Engineer: The target is an anti-sigma factor antagonist from Nocardioidaceae, possibly just one domain of it: MSLPHISRSEHGDTIVLRPVGEFDLSNLDLLRSTFLEAATPETSRIVIDLSGTTFVDSMAIGTMLGVARRANGWGGWVRLVGPRPNVRRVLHLTGLDKVFAMYDTVDQAVMHVQT

The starting binder is a nanobody: QVQLVESGGGLVQPGGSLRLSCAASGSIFSVLNMGWYRQAPGKQRELVAHIRNLGKIKYADSVKGRFTISRDNAKNTVYLQMNSLKPEDTAVYYCNEYFVVEDPSNNKQTIIALSWGQGTQVTVSS

In silico complex, binder last:
């Protein structure tokens, strides 16, 4: 069992965050510090790549919404990539599948242009 | 969850003024995009004003010049100052938190409400 971690990369003006593993109350501080640090007025375009995420609870989902609120307020966005079926179900049950634009790949999420 | 409580509604004569308040709790208020909507009996709920967390403001055409939206982040409160009130302003006024959602299919942005208050009645009677 590997430890949960979050990798960060930059694709132009876009920050890509890839949480890997399970995220719940036990590692919420890691999620909050990494996600909040990424969301700034200068870096308000964020992709969360969920393809390696095996579990999220409501606290982790709330953190993602908090980051999205920050980005949205600065005219940016948060886009999701590749949520697995169990994570997609949590997003559906919480209604956040209607809040977040979802893409199959990081390249699609980064290259999609909004006006 | 964000909780929103409106206050300041009431009965007022045409030409009068009211100031509505909306207190927010349950989240960091300074990052919230806030709005006021209204709904008259038998009509659809309609936008009155939006204010983004960075202060960008939009008004419905019917209230421009008469209504002013503002926010006080220290008090976690958004306000709607309503001047020169008309009978057609009679409605239940709702505070909300909104979110701008991208529509991948047409490159347009759509606004959705994340939270609503319970509403406060404004009645403008001649």

Which site are we looking at?

Analyst: A target surface combining helical residues such as Ala68, Arg69, Asn72 and Trp74, a strand from Trp77 to Arg79, and residues from Lys98 to the C-terminus. Numbering is sequential along each chain, without an antibody scheme. All structures and binding effects here are predicted rather than measured. The starting design, our first incumbent, has no reliable pose, so its residues have no assignable contacts.

Engineer: How does F99H/E102Y/I112V, all in CDR3, alter the predicted interaction?

Analyst: It is diminished. The design swaps one ring, removes a charge and trims a hydrophobic side chain, but has no reliable pose to explain the loss.

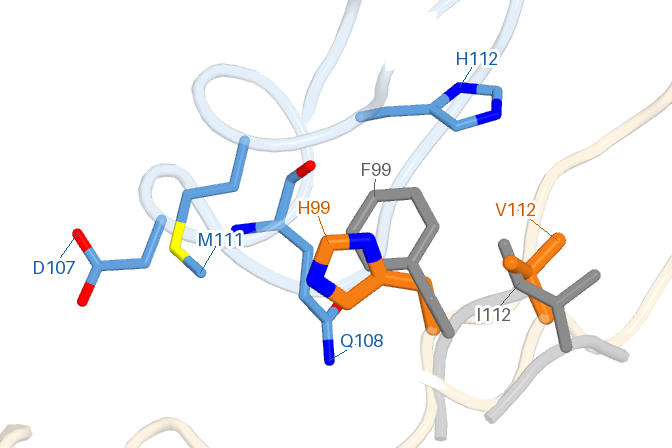
F99H and I112V near target Asp107, Gln108, Met111 and His112, with the old binder laid onto the new pose; close-ups show old side chains gray, new ones orange and target residues blue. Each close-up shows one of several predicted models, with close polar atoms joined by dashes; a bond that most other predictions lack is treated as absent in the text.

Engineer: Is N107S, also in CDR3, expected to keep, gain or lose binding?

Analyst: Likely to keep it. The backbone of binder Ser107 hydrogen-bonds to target Thr115, but brings no clear advantage, so the incumbent stays.

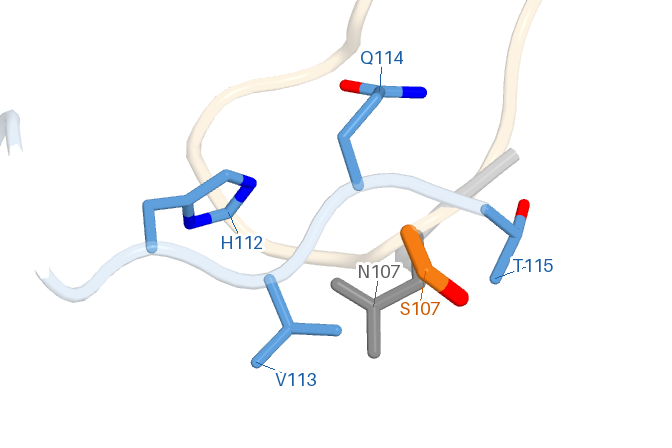
N107S with target His112, Val113, Gln114 and Thr115.

Engineer: Is N53K, in CDR2, predicted to strengthen or weaken binding?

Analyst: To weaken it. A long, positive side chain replaces a short amide, and the pose remains too uncertain to show why that hurts.

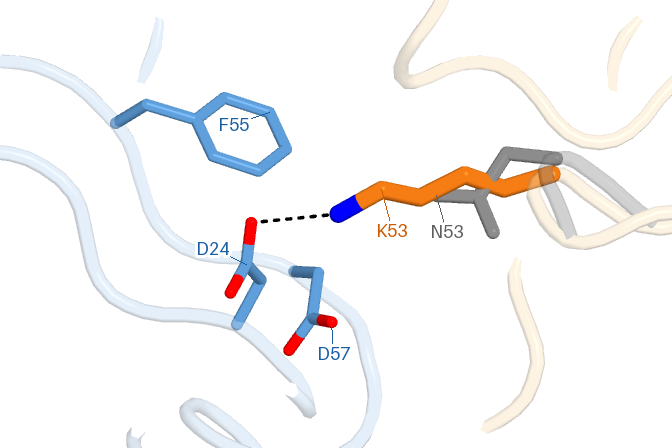
N53K near target Asp24, Phe55 and Asp57, with the old binder laid onto the new pose.

Engineer: Would L114A, in CDR3, be expected to raise or lower binding?

Analyst: Lower it, most likely. Alanine offers less hydrophobic surface than leucine, though no particular lost contact can be identified.

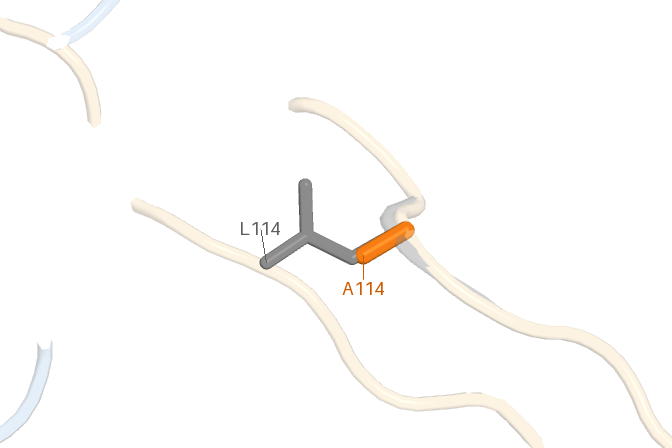
L114A, with the old binder laid onto the new pose and no target residue close enough to draw.

Engineer: Is the interaction likely to be reinforced by P104S/K108G in CDR3?

Analyst: No, likely undermined. Both mutations could loosen the loop, but without a settled pose that is conjecture.

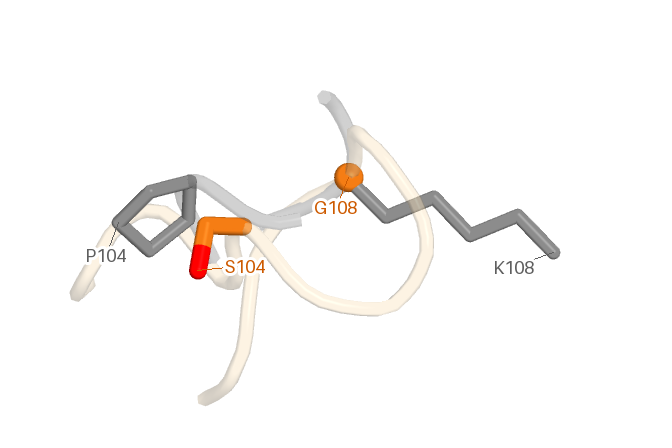
P104S/K108G, with the old binder laid onto the new pose and no target residue in range.

Engineer: What does D103G, in the same loop, do to the modelled interaction?

Analyst: It diminishes it. Glycine removes a carboxylate and frees the backbone, and the placement stays uncertain.

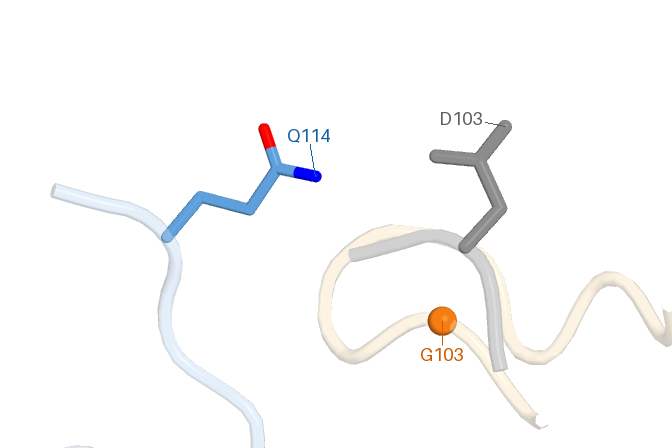
D103G with target Gln114.

Engineer: Is the CDR3 combination F99H/E102Y/P104S expected to keep, gain or lose binding?

Analyst: It is likely to lose binding, again without a dependable pose. It shares two mutations with the first design, but neither is tested alone.

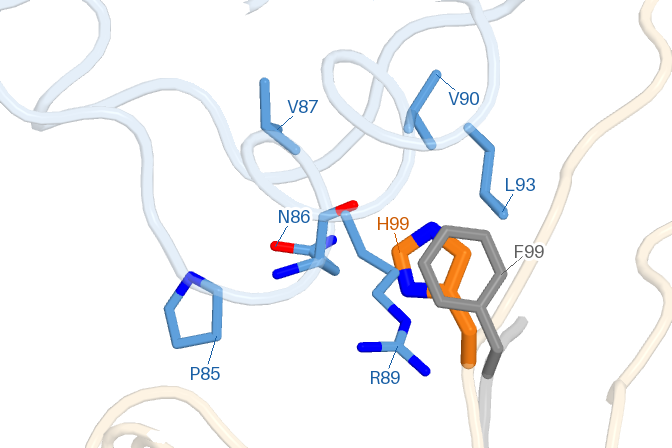
F99H near target Pro85, Asn86, Val87, Arg89, Val90 and Leu93, with the old binder laid onto the new pose.

Engineer: Does E97W, at the start of CDR3, strengthen or weaken predicted binding?

Analyst: It weakens it. Trading an acid for a bulky aromatic ring yields no trustworthy contacts to interpret.

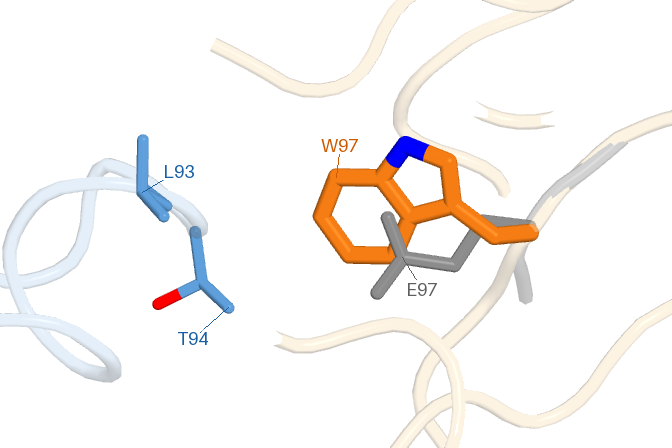
E97W near target Leu93 and Thr94, with the old binder laid onto the new pose.

Engineer: L32D/R52K/E102N changes one residue in each CDR. Would it be expected to raise or lower binding?

Analyst: Lower it, most likely. The pose is still unresolved, and the starting design remains the incumbent.

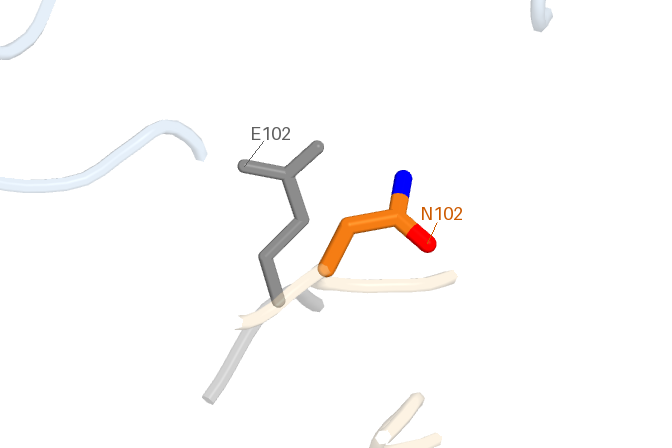
E102N, with the old binder laid onto the new pose and no target residue nearby.

Engineer: Is N53D/F99Y, spanning CDR2 and CDR3, likely to reinforce the interaction?

Analyst: Yes, likely by a large margin, and it becomes the incumbent. A defined pose emerges. Binder Asp53 rests against target Gly73 and Trp74, with a backbone-to-backbone hydrogen bond to the former and another hydrogen bond to the latter. Binder Tyr99 packs against target Ala68, Asn72 and Val99. A short polar residue plausibly suits the helix end, and a ring with a polar tip suits the partly hydrophobic patch. The two mutations share the credit.

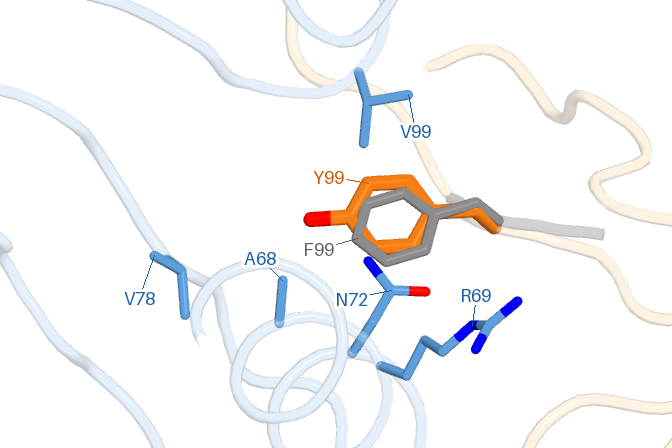
F99Y with target Ala68, Arg69, Asn72, Val78 and Val99.

Engineer: In this incumbent, CDR2's Leu54 lies against target Trp74, and Glu97 forms a salt bridge with target Arg69. How does L54I/E97D alter the predicted interaction?

Analyst: It is greatly diminished, and the pose becomes unreliable. Aspartate keeps the charge but may be too short to reach the arginine, while isoleucine's earlier branching may fit the tryptophan poorly. Either could be responsible.

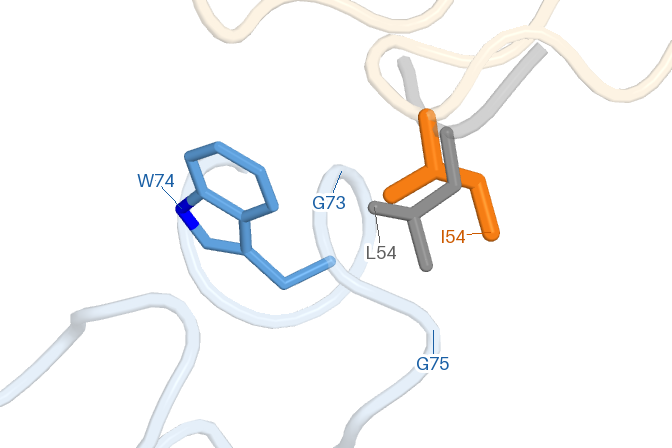
L54I with target Gly73, Trp74 and Gly75.

Engineer: Binder Ser115, in CDR3, has no consistent target contact. Is S115V expected to keep, gain or lose binding?

Analyst: Likely to gain binding, and it is carried forward. The valine only grazes target Arg69. Elsewhere, binder Gln109 now packs against target Gln114, while binder Asn106 loses a backbone hydrogen bond to target His112. Valine favors extended backbones and may steady the loop, but the contacts alone hardly explain the gain.

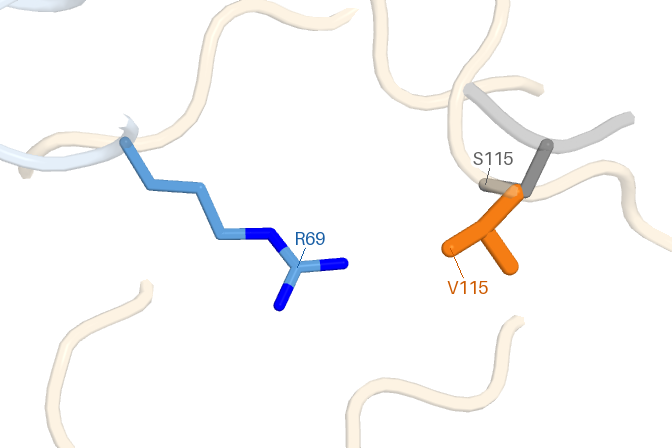
S115V with target Arg69.

Engineer: Binder Asp103 just brushes target His112 and Gln114. Is D103Q predicted to strengthen or weaken binding?

Analyst: To weaken it. The glutamine brushes only target Gln114. Binder Val31 gains packing with target Gly73, and binder Asn107 a hydrogen bond to the backbone of target Val113, so new contacts need not mean a better design. Since glycine also does worse here, aspartate may help shape the loop.

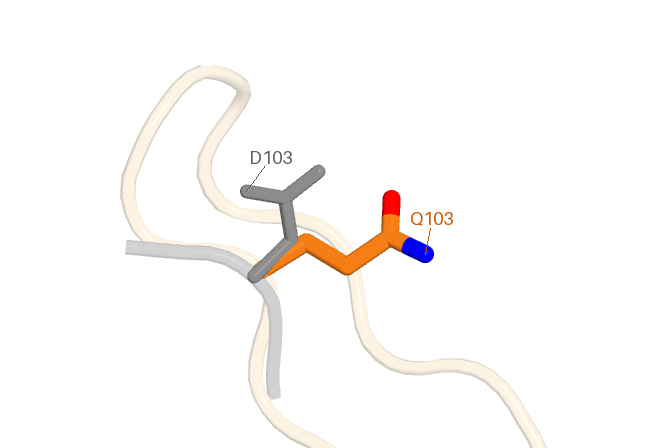
D103Q, with no target residue close enough to draw.

Engineer: The backbone of binder Val100 hydrogen-bonds to target Asn72. Binder Asn107 makes a backbone hydrogen bond to target Gln114 and packs against target Thr115. Would V100G/N107Q be predicted to raise or lower binding?

Analyst: Lower it sharply, most likely, leaving no credible pose. Glycine can make the same backbone bond, but its flexibility may make that geometry costly to hold. The longer glutamine could also contribute.

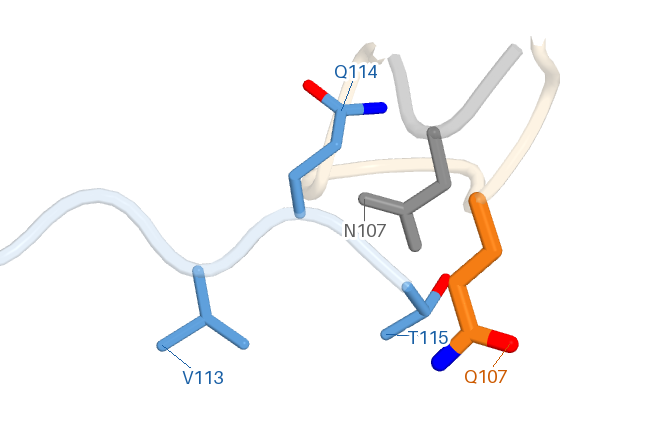
N107Q near target Val113, Gln114 and Thr115, with the variant laid onto the earlier design's pose.

Engineer: Binder Tyr99 sits against target Ala68, Asn72 and Val99, and binder Val115 grazes target Arg69. Is Y99E/V115P likely to reinforce the interaction?

Analyst: No, likely badly undermined, with the pose no longer defined. Glutamate would put a charge beside nonpolar side chains, and proline removes a backbone hydrogen-bond donor. Their effects cannot be separated.

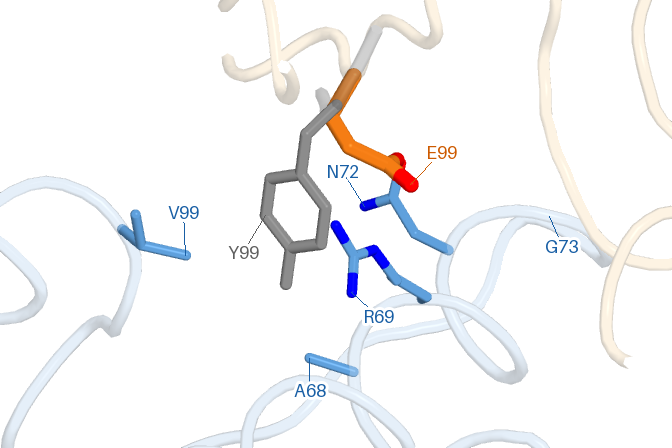
Y99E near target Ala68, Arg69, Asn72, Gly73 and Val99, with the variant laid onto the earlier design's pose.

Engineer: In CDR3, Val101 lightly touches target Lys98 and Val99, and Leu114 packs against target Arg69. What does V101P/L114I do to the modelled interaction?

Analyst: It diminishes it severely, and no reliable pose survives. Proline may distort the backbone beside binder Val100, or isoleucine may lie less well along the arginine's aliphatic stem.

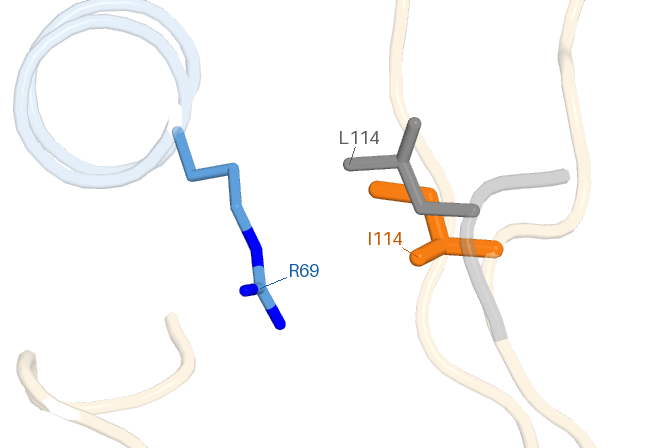
L114I with target Arg69.

Engineer: Binder Asp53 packs against target Gly73 and Trp74, hydrogen-bonding to the latter. Binder Pro104 rests on target Ala101 and Tyr103, and binder Ile112 skims target Val99. Is D53S/P104S/I112V expected to keep, gain or lose binding?

Analyst: It is likely to gain binding, and it becomes the incumbent. Binder Ser53 packs against target Gly73 and hydrogen-bonds to its backbone. Binder Ser104 makes backbone and side-chain hydrogen bonds to target Tyr103, bonds to the backbone of target Gln108, and packs against target Tyr103 and Met111. Binder Val112 only skims target Lys98 and Val99.

Elsewhere, binder Tyr99 gains a hydrogen bond to the backbone of target Val78, and binder Val101 packs against target Val99. Binder Glu102 trades its salt bridge with target Arg79 for a backbone hydrogen bond, and binder Glu102 and Gln109 both stop packing against target Gln114.

Serine offers hydrogen-bonding groups that proline lacks, which may help, but no mutation is isolated. P104S and I112V both appear in earlier losing designs, so any benefit may depend on an established pose or on the accompanying mutations.

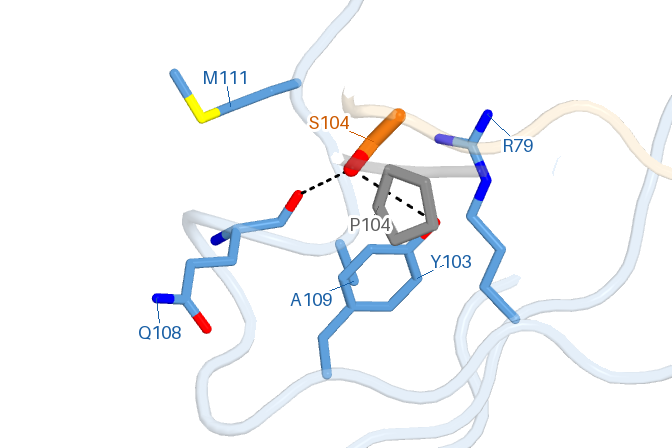
P104S with target Arg79, Tyr103, Gln108, Ala109 and Met111, with the old binder laid onto the new pose.

Engineer: Ser30, in CDR1, has no lasting target contact, while binder Tyr99 has its packing and its bond to target Val78. Is S30K/Y99H predicted to strengthen or weaken binding?

Analyst: To weaken it greatly. Binder Lys30 finds no steady partner either. Binder His99 still packs against target Ala68, Asn72 and Val99, but the backbone bond is gone, perhaps because histidine cannot reach as far as tyrosine's hydroxyl. An indirect effect of the lysine remains possible.

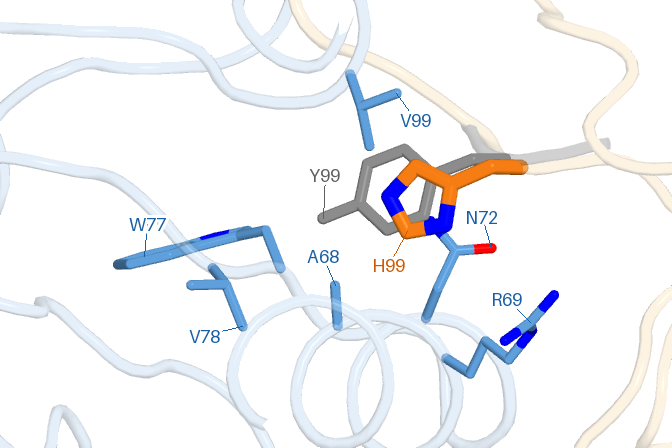
Y99H with target Ala68, Arg69, Asn72, Trp77, Val78 and Val99.

Engineer: Which design is best overall?

Analyst: The one carrying N53S/F99Y/P104S/I112V/S115V, with a confident interface and far better predicted binding than the start: QVQLVESGGGLVQPGGSLRLSCAASGSIFSVLNMGWYRQAPGKQRELVAHIRSLGKIKYADSVKGRFTISRDNAKNTVYLQMNSLKPEDTAVYYCNEYYVVEDSSNNKQTIVALVWGQGTQVTVSS

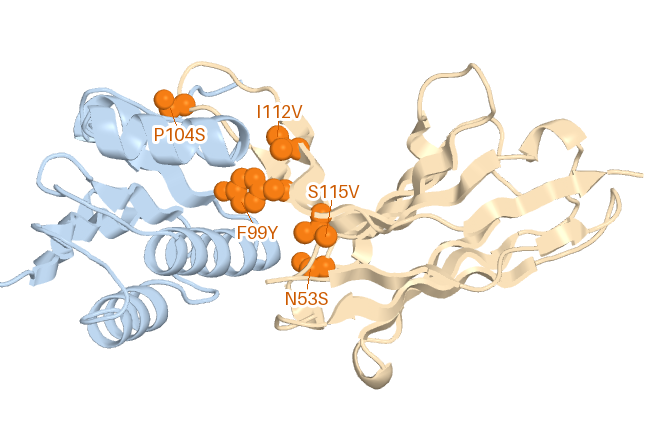
The final complex, with the target pale blue, the binder pale orange and side chains that differ from the start as orange spheres.

Engineer: What does this target want from a binder?

Analyst: The predictions favor a close fit around its helix. Target Arg69 pairs with binder Glu97 and is flanked by binder Val2, Leu32 and Leu114, suggesting a long acid with hydrophobic neighbors. Target Asn72 hydrogen-bonds with binder Asn33, Arg52 and the Val100 backbone. At the helix end, a small polar residue at binder position 53 meets target Gly73, and binder Leu54 covers target Trp74.

They also favor tyrosine at binder position 99, supplying both a ring for packing and a hydroxyl within reach of the target's strand. Further along CDR3, Glu102 meets target Trp77 and Arg79, while the short, polar Asp103 and Ser104 hydrogen-bond to target Tyr103. Valine beats serine at binder position 115.

On the binder, the predictions argue against lysine at 53, glycine or glutamine at 103, tryptophan at 97 and alanine at 114. Less certainly, since these come in combinations, they disfavor shortening Glu97, replacing Tyr99, swapping Leu54 or Leu114 for isoleucine, and placing glycine at 100 or proline at 101 or 115.